Biochemist: The target is a GFA family protein from Alphaproteobacteria, with the sequence: MTELIHKASCMCGEIELEARGKPNYAEYCHCKTCQQSSGSSFMVWVVFDKDKVKITKGSLKLYASSSRLKRGFCATCGSNMSIHSEKCFDIPIGALEDPDKIEITQHIWVKRALKHVYLDDGLPKYDEGAPN
The starting minibinder is: GMTDEELLAEYRRRRRAEAEAGDDPDDPRVQPGPTVVFSAGMSPEEMEAVMDRAWVEHLRRRQQ

Folding the sequences together gives this model.
């Protein structure tokens, strides 16, 4: 069976990623480190098992913001490209070629959401990380 | 001094503890780690190995 392929790239085009199949889920993350790393009020992460995602062009530079989370980016243009955990390879929704195909299903770390962000969208909201 | 094996175990212990503690990325007790590079063509196993080595070296420097 042929799986759907999600393609992603950085702003300058030096990095390309491919992710196979349906993501595990996609979520708004309101934590402070996502705010700081993106310069935005939140990030939207599309979460895949790590064996579903390949770097097909270029190289990611990663900063280990903790022992659990490593944040990947393009060293040339600064685009946020990934978060890596033990089991998952997450891609920012904005890096995807076709982000409108992604269903966003939840909010995490809403206890740190900025006041201007509208949260009344009917999705599940977790003060911290979502339960597995 | 600790061996590479012992430092790797310490990194993995910290990683597991962060996951179990609810994964607060803003907790001031969370210690940042190294920078590394993942490149096209690397398998997930190669990525893990590169990250493991970087953490061992990072923790070794902090023991001094």
């Amino acid at each position: 069976m042929t799986e759907l392929i999600h393609k992603a790239s950085c702003m300058c085009g030096e990095i390309e990623l491919e992710a196979r199949g349906k993501p595990n889920y996609a979520e708004y993350c309101h934590c402070k480190t996502c705010q700081q790393s993106s310069g935005s009020s939140f990030m939207v992460w599309v979460v895949f098992d790590k064996d579903k995602v390949k770097i097909t062009k270029g190289s990611l530079k990663l900063y280990a913001s903790s022992s659990r989370l490593k944040r990947g980016f393009c060293a040339t243009c600064g685009s946020n490209m990934s978060i890596h955990s033990e089991k998952c390879f997450d891609i920012p929704i904005g890096a995807l070629e076709d982000p409108d195909k992604i269903e966003i299903t939840q909010h995490i770390w809403v206890k740190r959401a900025l006041k201007h962000v509208y949260l009344d969208d009917g999705l599940p909201k977790y003060d911290e990380g979502a339960p597995n | 001094g600790m061996t590479d094996e012992e430092l790797l175990a310490e990194y993995r212990r910290r990683r597991r503890a962060e996951a179990e503690a609810g994964d607060d990325p803003d907790d001031p007790r969370v210690q940042p780690g190294p920078t590394v590079v993942f490149s096209a063509g690397m398998s997930p196993e190669e990525m893990e190995a590169v990250m493991d080595r970087a953490w061992v070296e990072h923790l070794r420097r902090r023991q001094q």
All structures and binding effects here are computed, not measured.

What happens with G22A in the binder?

Structural biologist: It is predicted to be damaging. This loop position only grazes the target's W109 as either glycine or alanine, so its contacts don't explain the result. Possibly the loop needs a backbone shape that glycine adopts more easily. We keep G22.

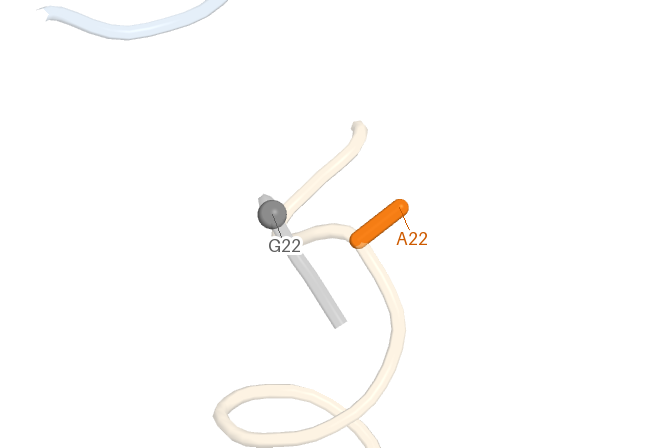
The binder's G22A site, with the old residue in gray and the new in orange; target residues, blue in these close-ups, are too distant to appear here. In every panel, a dashed line is a polar contact in that particular model; the discussion ignores those that don't recur across predictions.

Biochemist: What about F38W, in the binder's strand?

Structural biologist: That is predicted to be tolerated. F38 makes a backbone hydrogen bond with the target's L60 and rests against its L62 and H84. Tryptophan keeps all this and also reaches the target's I55 and F89. The largely hydrophobic patch seems to have room for a bigger ring without rewarding it, so F38 stays.

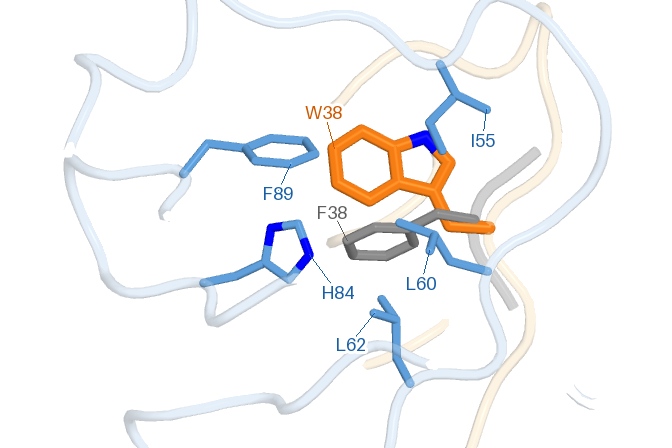
F38W beside the target's I55, L60, L62, H84 and F89.

Biochemist: The next candidate combines Y11R and A19G in the first helix.

Structural biologist: It comes out far behind in the prediction. Y11 lies against the target's S67 and hydrogen-bonds to its K70, whereas arginine just puts a positive charge near that lysine. G19 gains a backbone hydrogen bond to the target's R68, but the binder's D23 loses its salt bridge there. Repulsion and a glycine-weakened helix are both plausible causes, and neither mutation is kept.

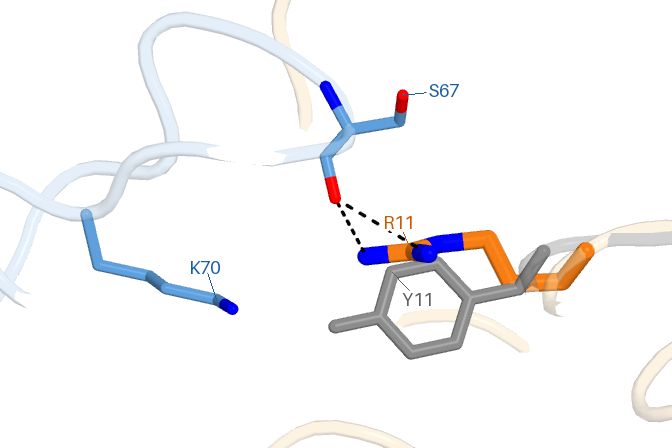
Y11R near the target's S67 and K70.

Biochemist: How do D24G and D26F fare together?

Structural biologist: They are expected to hurt. Both loop aspartates form salt bridges with the target's R112, and D24 also leans on its W109. Glycine makes little contact, while phenylalanine settles against the target's C29, C31 and W109. The new hydrophobic contact apparently can't make up for the lost charge pairing, so both aspartates remain.

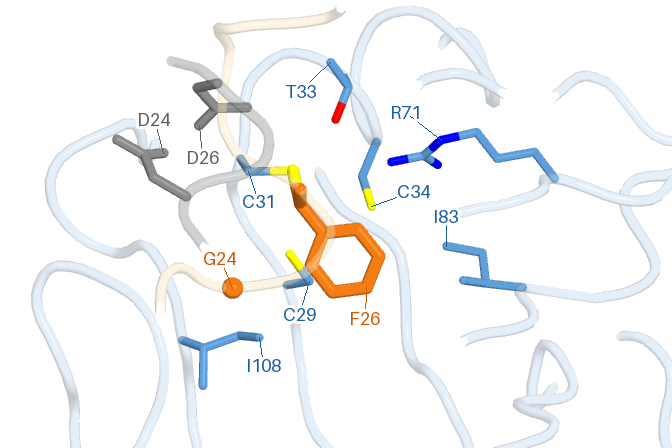
D24G and D26F, with the old binder laid onto the new pose, near target residues including C29, C31 and T33.

Biochemist: And P32S, just before the strand?

Structural biologist: The prediction is essentially unchanged. Proline only brushes the target's Y63, A64 and S65. Serine hydrogen-bonds to Y63 and sits against it and S65, but an exposed hydrogen bond may gain little over one with water. The parent sequence keeps P32.

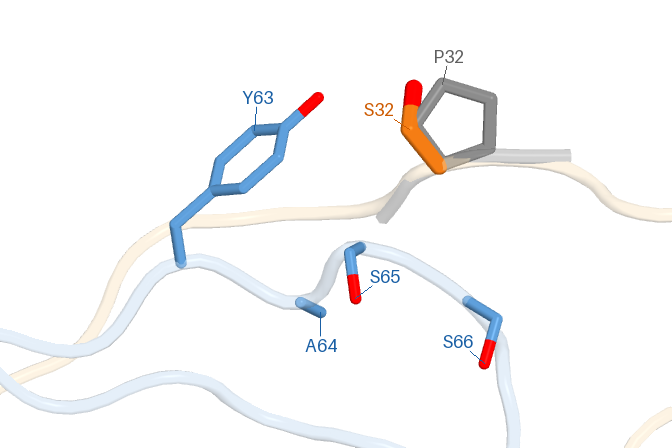
P32S alongside the target's Y63, A64, S65 and S66.

Biochemist: What does the candidate with E18Y, A19Y, S39Y and W55I do?

Structural biologist: It is predicted to be severely damaging, and the model can't place the binder with any confidence. In the parent sequence, E18 hydrogen-bonds to the target's S66, S67 and R68, and W55 covers its A64, S66 and S67. A19 is barely engaged, and S39 hydrogen-bonds to the target's S59. Disturbing the S66 region from both helices could be the trouble, but no single mutation can be blamed. All are dropped.

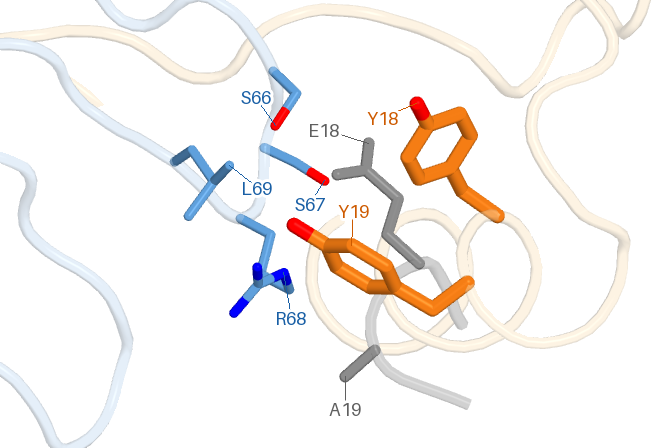
E18Y and A19Y, with the variant laid onto the earlier design's pose, by the target's S66, S67, R68 and L69.

Biochemist: What about G41R, in the loop after the strand?

Structural biologist: This one comes out behind in the prediction. G41 makes a backbone hydrogen bond with the target's I55, while arginine finds no stable contact. The neighboring binder residue A40 also loses touch with the target's T56. The turn may depend on glycine's flexibility, and G41 stays.

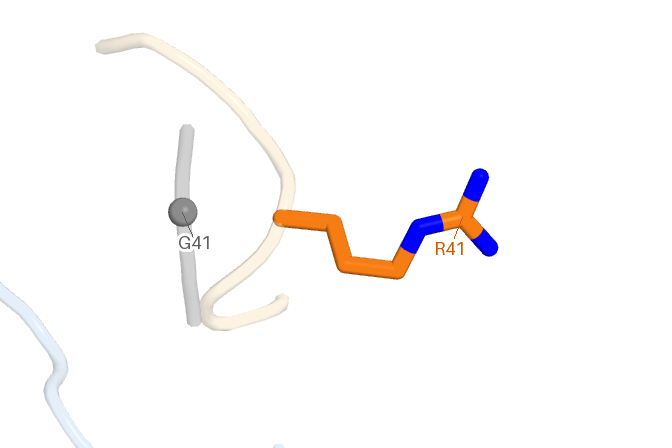
The G41R site, with no target residue close enough to be drawn.

Biochemist: And P44F, in the second helix?

Structural biologist: P44F is predicted to be advantageous. Proline sits against the target's K50 and D51. Phenylalanine keeps the K50 contact and trades D51 for the target's F89. An aromatic ring can lie against both another ring and a lysine's hydrocarbon stem, which probably explains the gain. This becomes the parent sequence.

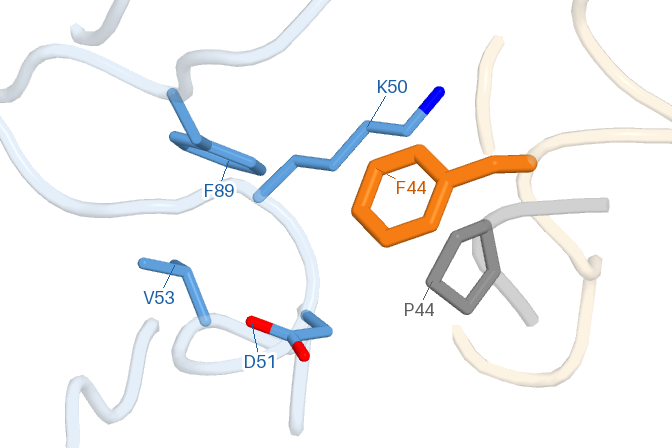
P44F among the target's K50, D51, V53 and F89.

Biochemist: On that background, what do D26E and T35S do?

Structural biologist: The pair is predicted to be tolerated. E26 preserves the salt bridge with the target's R112, though it loses aspartate's hydrogen bonds to the backbone of the target's K32 and T33. In the strand, T35 touches the target's K61, L62 and Y63, and the smaller serine touches only K61. Those lost contacts seem to matter little. Neither mutation is carried forward.

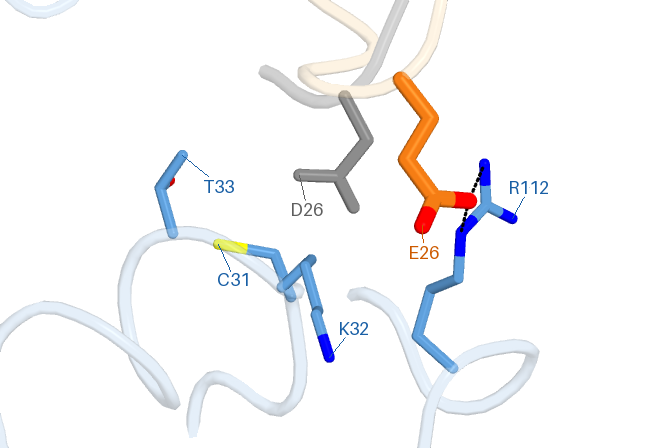
D26E near the target's C31, K32, T33 and R112.

Biochemist: Next is Y11P with E18S, F38Y and S39L.

Structural biologist: Together they are expected to hurt badly. S18 still touches the target's R68 but lacks glutamate's hydrogen bonds to its S66 and S67. P11 keeps contact with S67, although proline can distort a helix. Y38 retains phenylalanine's contacts, and L39 gives up the hydrogen bond to the target's S59. I suspect positions 11 and 18, but this candidate can't separate them, and it is discarded.

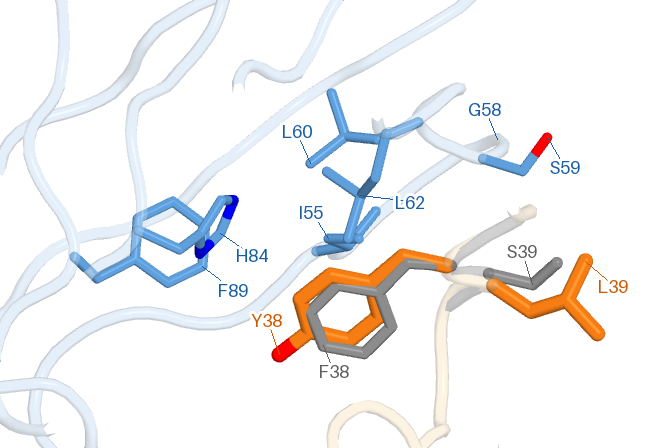
F38Y and S39L by target residues including I55, S59, L60, L62 and H84.

Biochemist: What about E18R with D24V?

Structural biologist: That falls far behind in the prediction. Arginine at 18 hardly reaches the target's S67, and glutamate's hydrogen bonds are gone. V24 still lies against the target's W109 but can't form a salt bridge with its R112. Both mutations remove an acid near a target arginine, so either could contribute. The parent sequence stands.

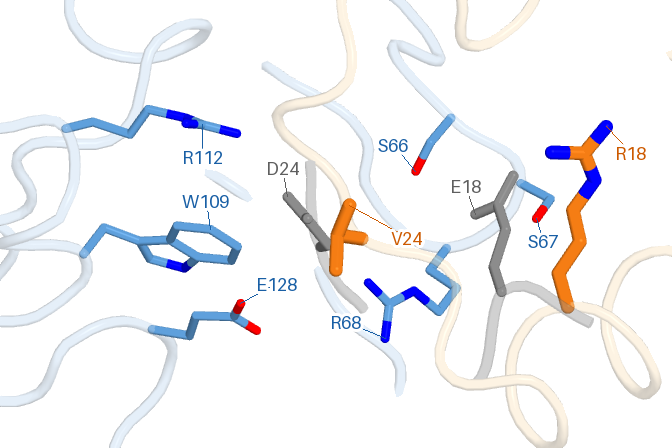
E18R and D24V near target residues including S66, S67, R68, W109 and R112.

Biochemist: How does R14L with S39P turn out?

Structural biologist: It is expected to help. R14 only skims the target's S67, while L14 makes a backbone hydrogen bond to it, and the binder's R15 gains a hydrogen bond to the S67 backbone. Leucine may help by seating the helix better or by removing positive charge near a basic surface. P39 loses serine's hydrogen bond to the target's S59 and makes little contact. Both mutations enter the parent sequence.

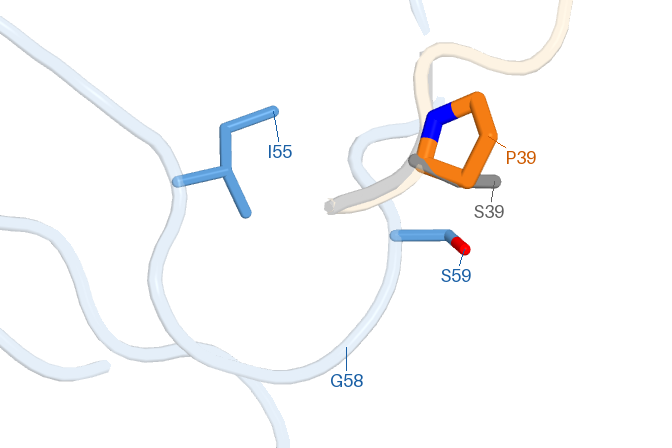
S39P beside the target's I55, G58 and S59.

Biochemist: Now take R15E, V30L, Q31E and M47E.

Structural biologist: This candidate comes out ahead in the prediction. R15 holds a positive charge near the target's R68, and glutamate removes that repulsion while still resting on S67 and R68. In the second helix, E47 keeps methionine's contact with the target's L62 and forms a salt bridge with its K70. L30 touches the target's S66 as valine does, and position 31 stays peripheral. Better charge matching is the likely reason, though no mutation is isolated. All four are carried forward.

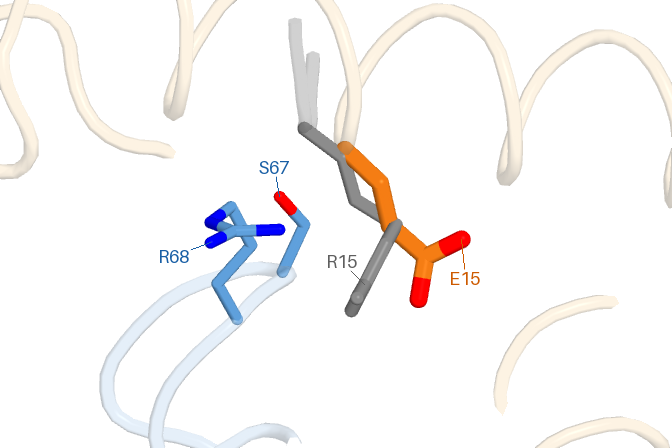
R15E next to the target's S67 and R68.

Biochemist: What happens with E48R, also in the second helix?

Structural biologist: It is predicted to be tolerated. E48 forms a salt bridge with the target's K50, and arginine makes no lasting contact. That bridge therefore looks dispensable, perhaps because it is exposed to water. We keep E48, since nothing is gained.

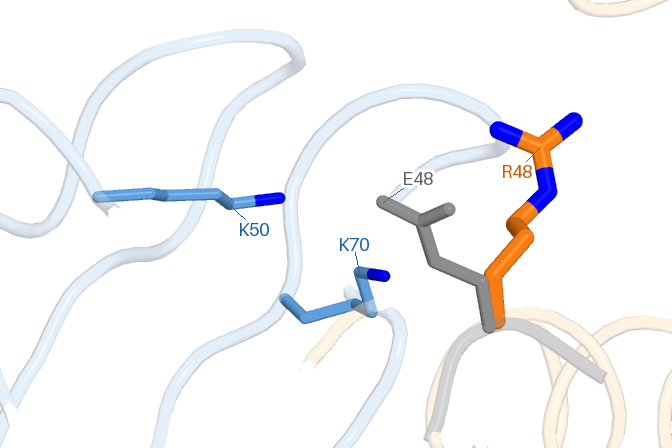
E48R with the target's K50 and K70.

Biochemist: And E18A on its own?

Structural biologist: It is predicted to be highly damaging. Alanine keeps contact with the target's R68, including a backbone hydrogen bond, but loses the hydrogen bonds to its S66 and S67. The binder's Y11 and E15 lose contacts with that region too, suggesting that glutamate anchors the whole helix. This single mutation shows E18's importance and fits the poor predictions for candidates with tyrosine, serine or arginine there. E18 stays.

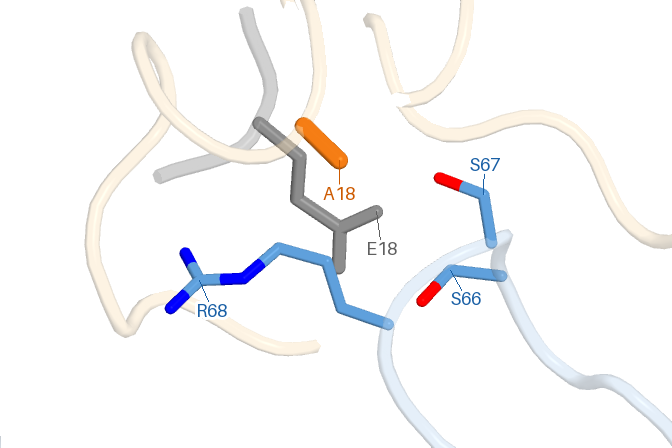
E18A facing the target's S66, S67 and R68.

Biochemist: What does the reversal P39S do?

Structural biologist: It comes out level in the prediction. Serine restores the hydrogen bond to the target's S59, which proline hardly touches, to no evident benefit. That suggests R14L supplied the earlier gain, although the background has since changed. P39 remains.

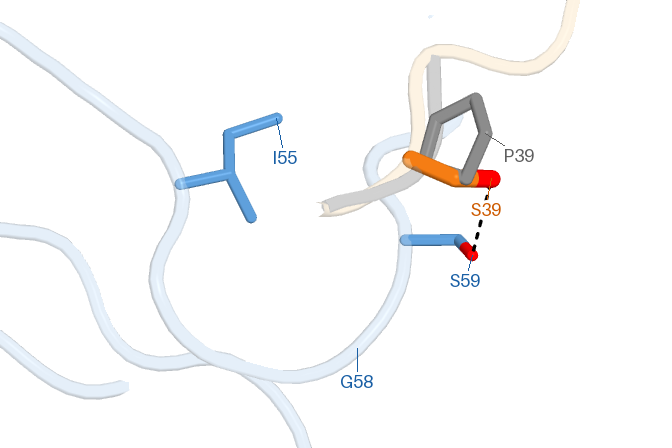
P39S near the target's I55, G58 and S59.

Biochemist: And L30Y with A40V?

Structural biologist: These are expected to hurt. Y30 rests on the target's S66 just as leucine does. V40 keeps alanine's backbone hydrogen bond with the target's G58 and its contacts with I55 and K57, and adds T56. The contacts don't explain the decline, though extra bulk might strain either loop. Neither mutation is kept.

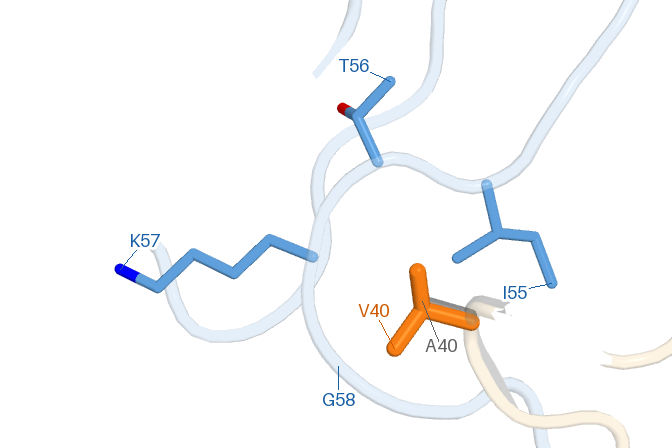
A40V against the target's I55, T56, K57 and G58.

Biochemist: Which design is best overall?

Structural biologist: The one carrying R14L, R15E, V30L, Q31E, S39P, P44F and M47E. It comes out far ahead of the start in the prediction, with a confidently modelled interface. Its sequence is: GMTDEELLAEYRRLERAEAEAGDDPDDPRLEPGPTVVFPAGMSFEEEEAVMDRAWVEHLRRRQQ

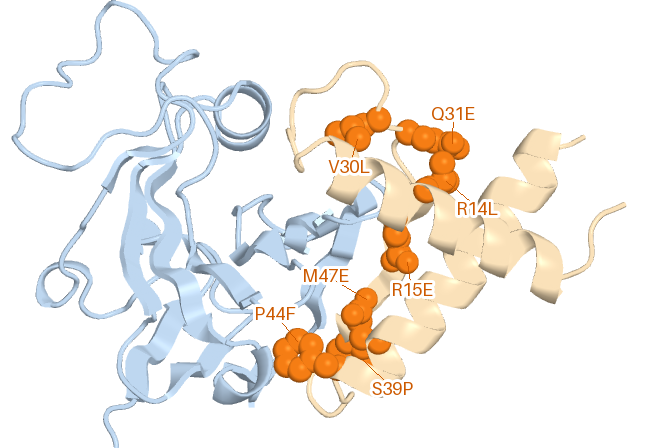
The whole final complex, with the target in pale blue, the binder in pale orange and side chains that differ from the start as orange spheres.

Biochemist: So what does this target want from a binder?

Structural biologist: The predictions favor a binder strand that pairs backbone to backbone with the target's L60, L62 and A64. They favor an aromatic side chain at binder position 38, over the target's I55, L62 and H84, and phenylalanine at 44, against its K50 and F89. The binder's W55 covers the target's A64 to S67, though it is never changed alone.

The clearest side-chain requirement is glutamate at binder position 18, hydrogen-bonding to the target's S66 to R68 segment. Grouped mutations also support acids at 15 near the target's R68, at 47 near its K70, and at 24 and 26 near its R112. Leucine appears preferable to arginine at 14, while positions 32, 39 and 48 accept the alternatives tried.

The predictions argue against replacing the binder's E18, G22 or G41. Less certainly, they disfavor positive charge in the first helix facing the target's R68 and K70, proline or glycine within that helix, and added bulk at binder positions 30 and 40 together.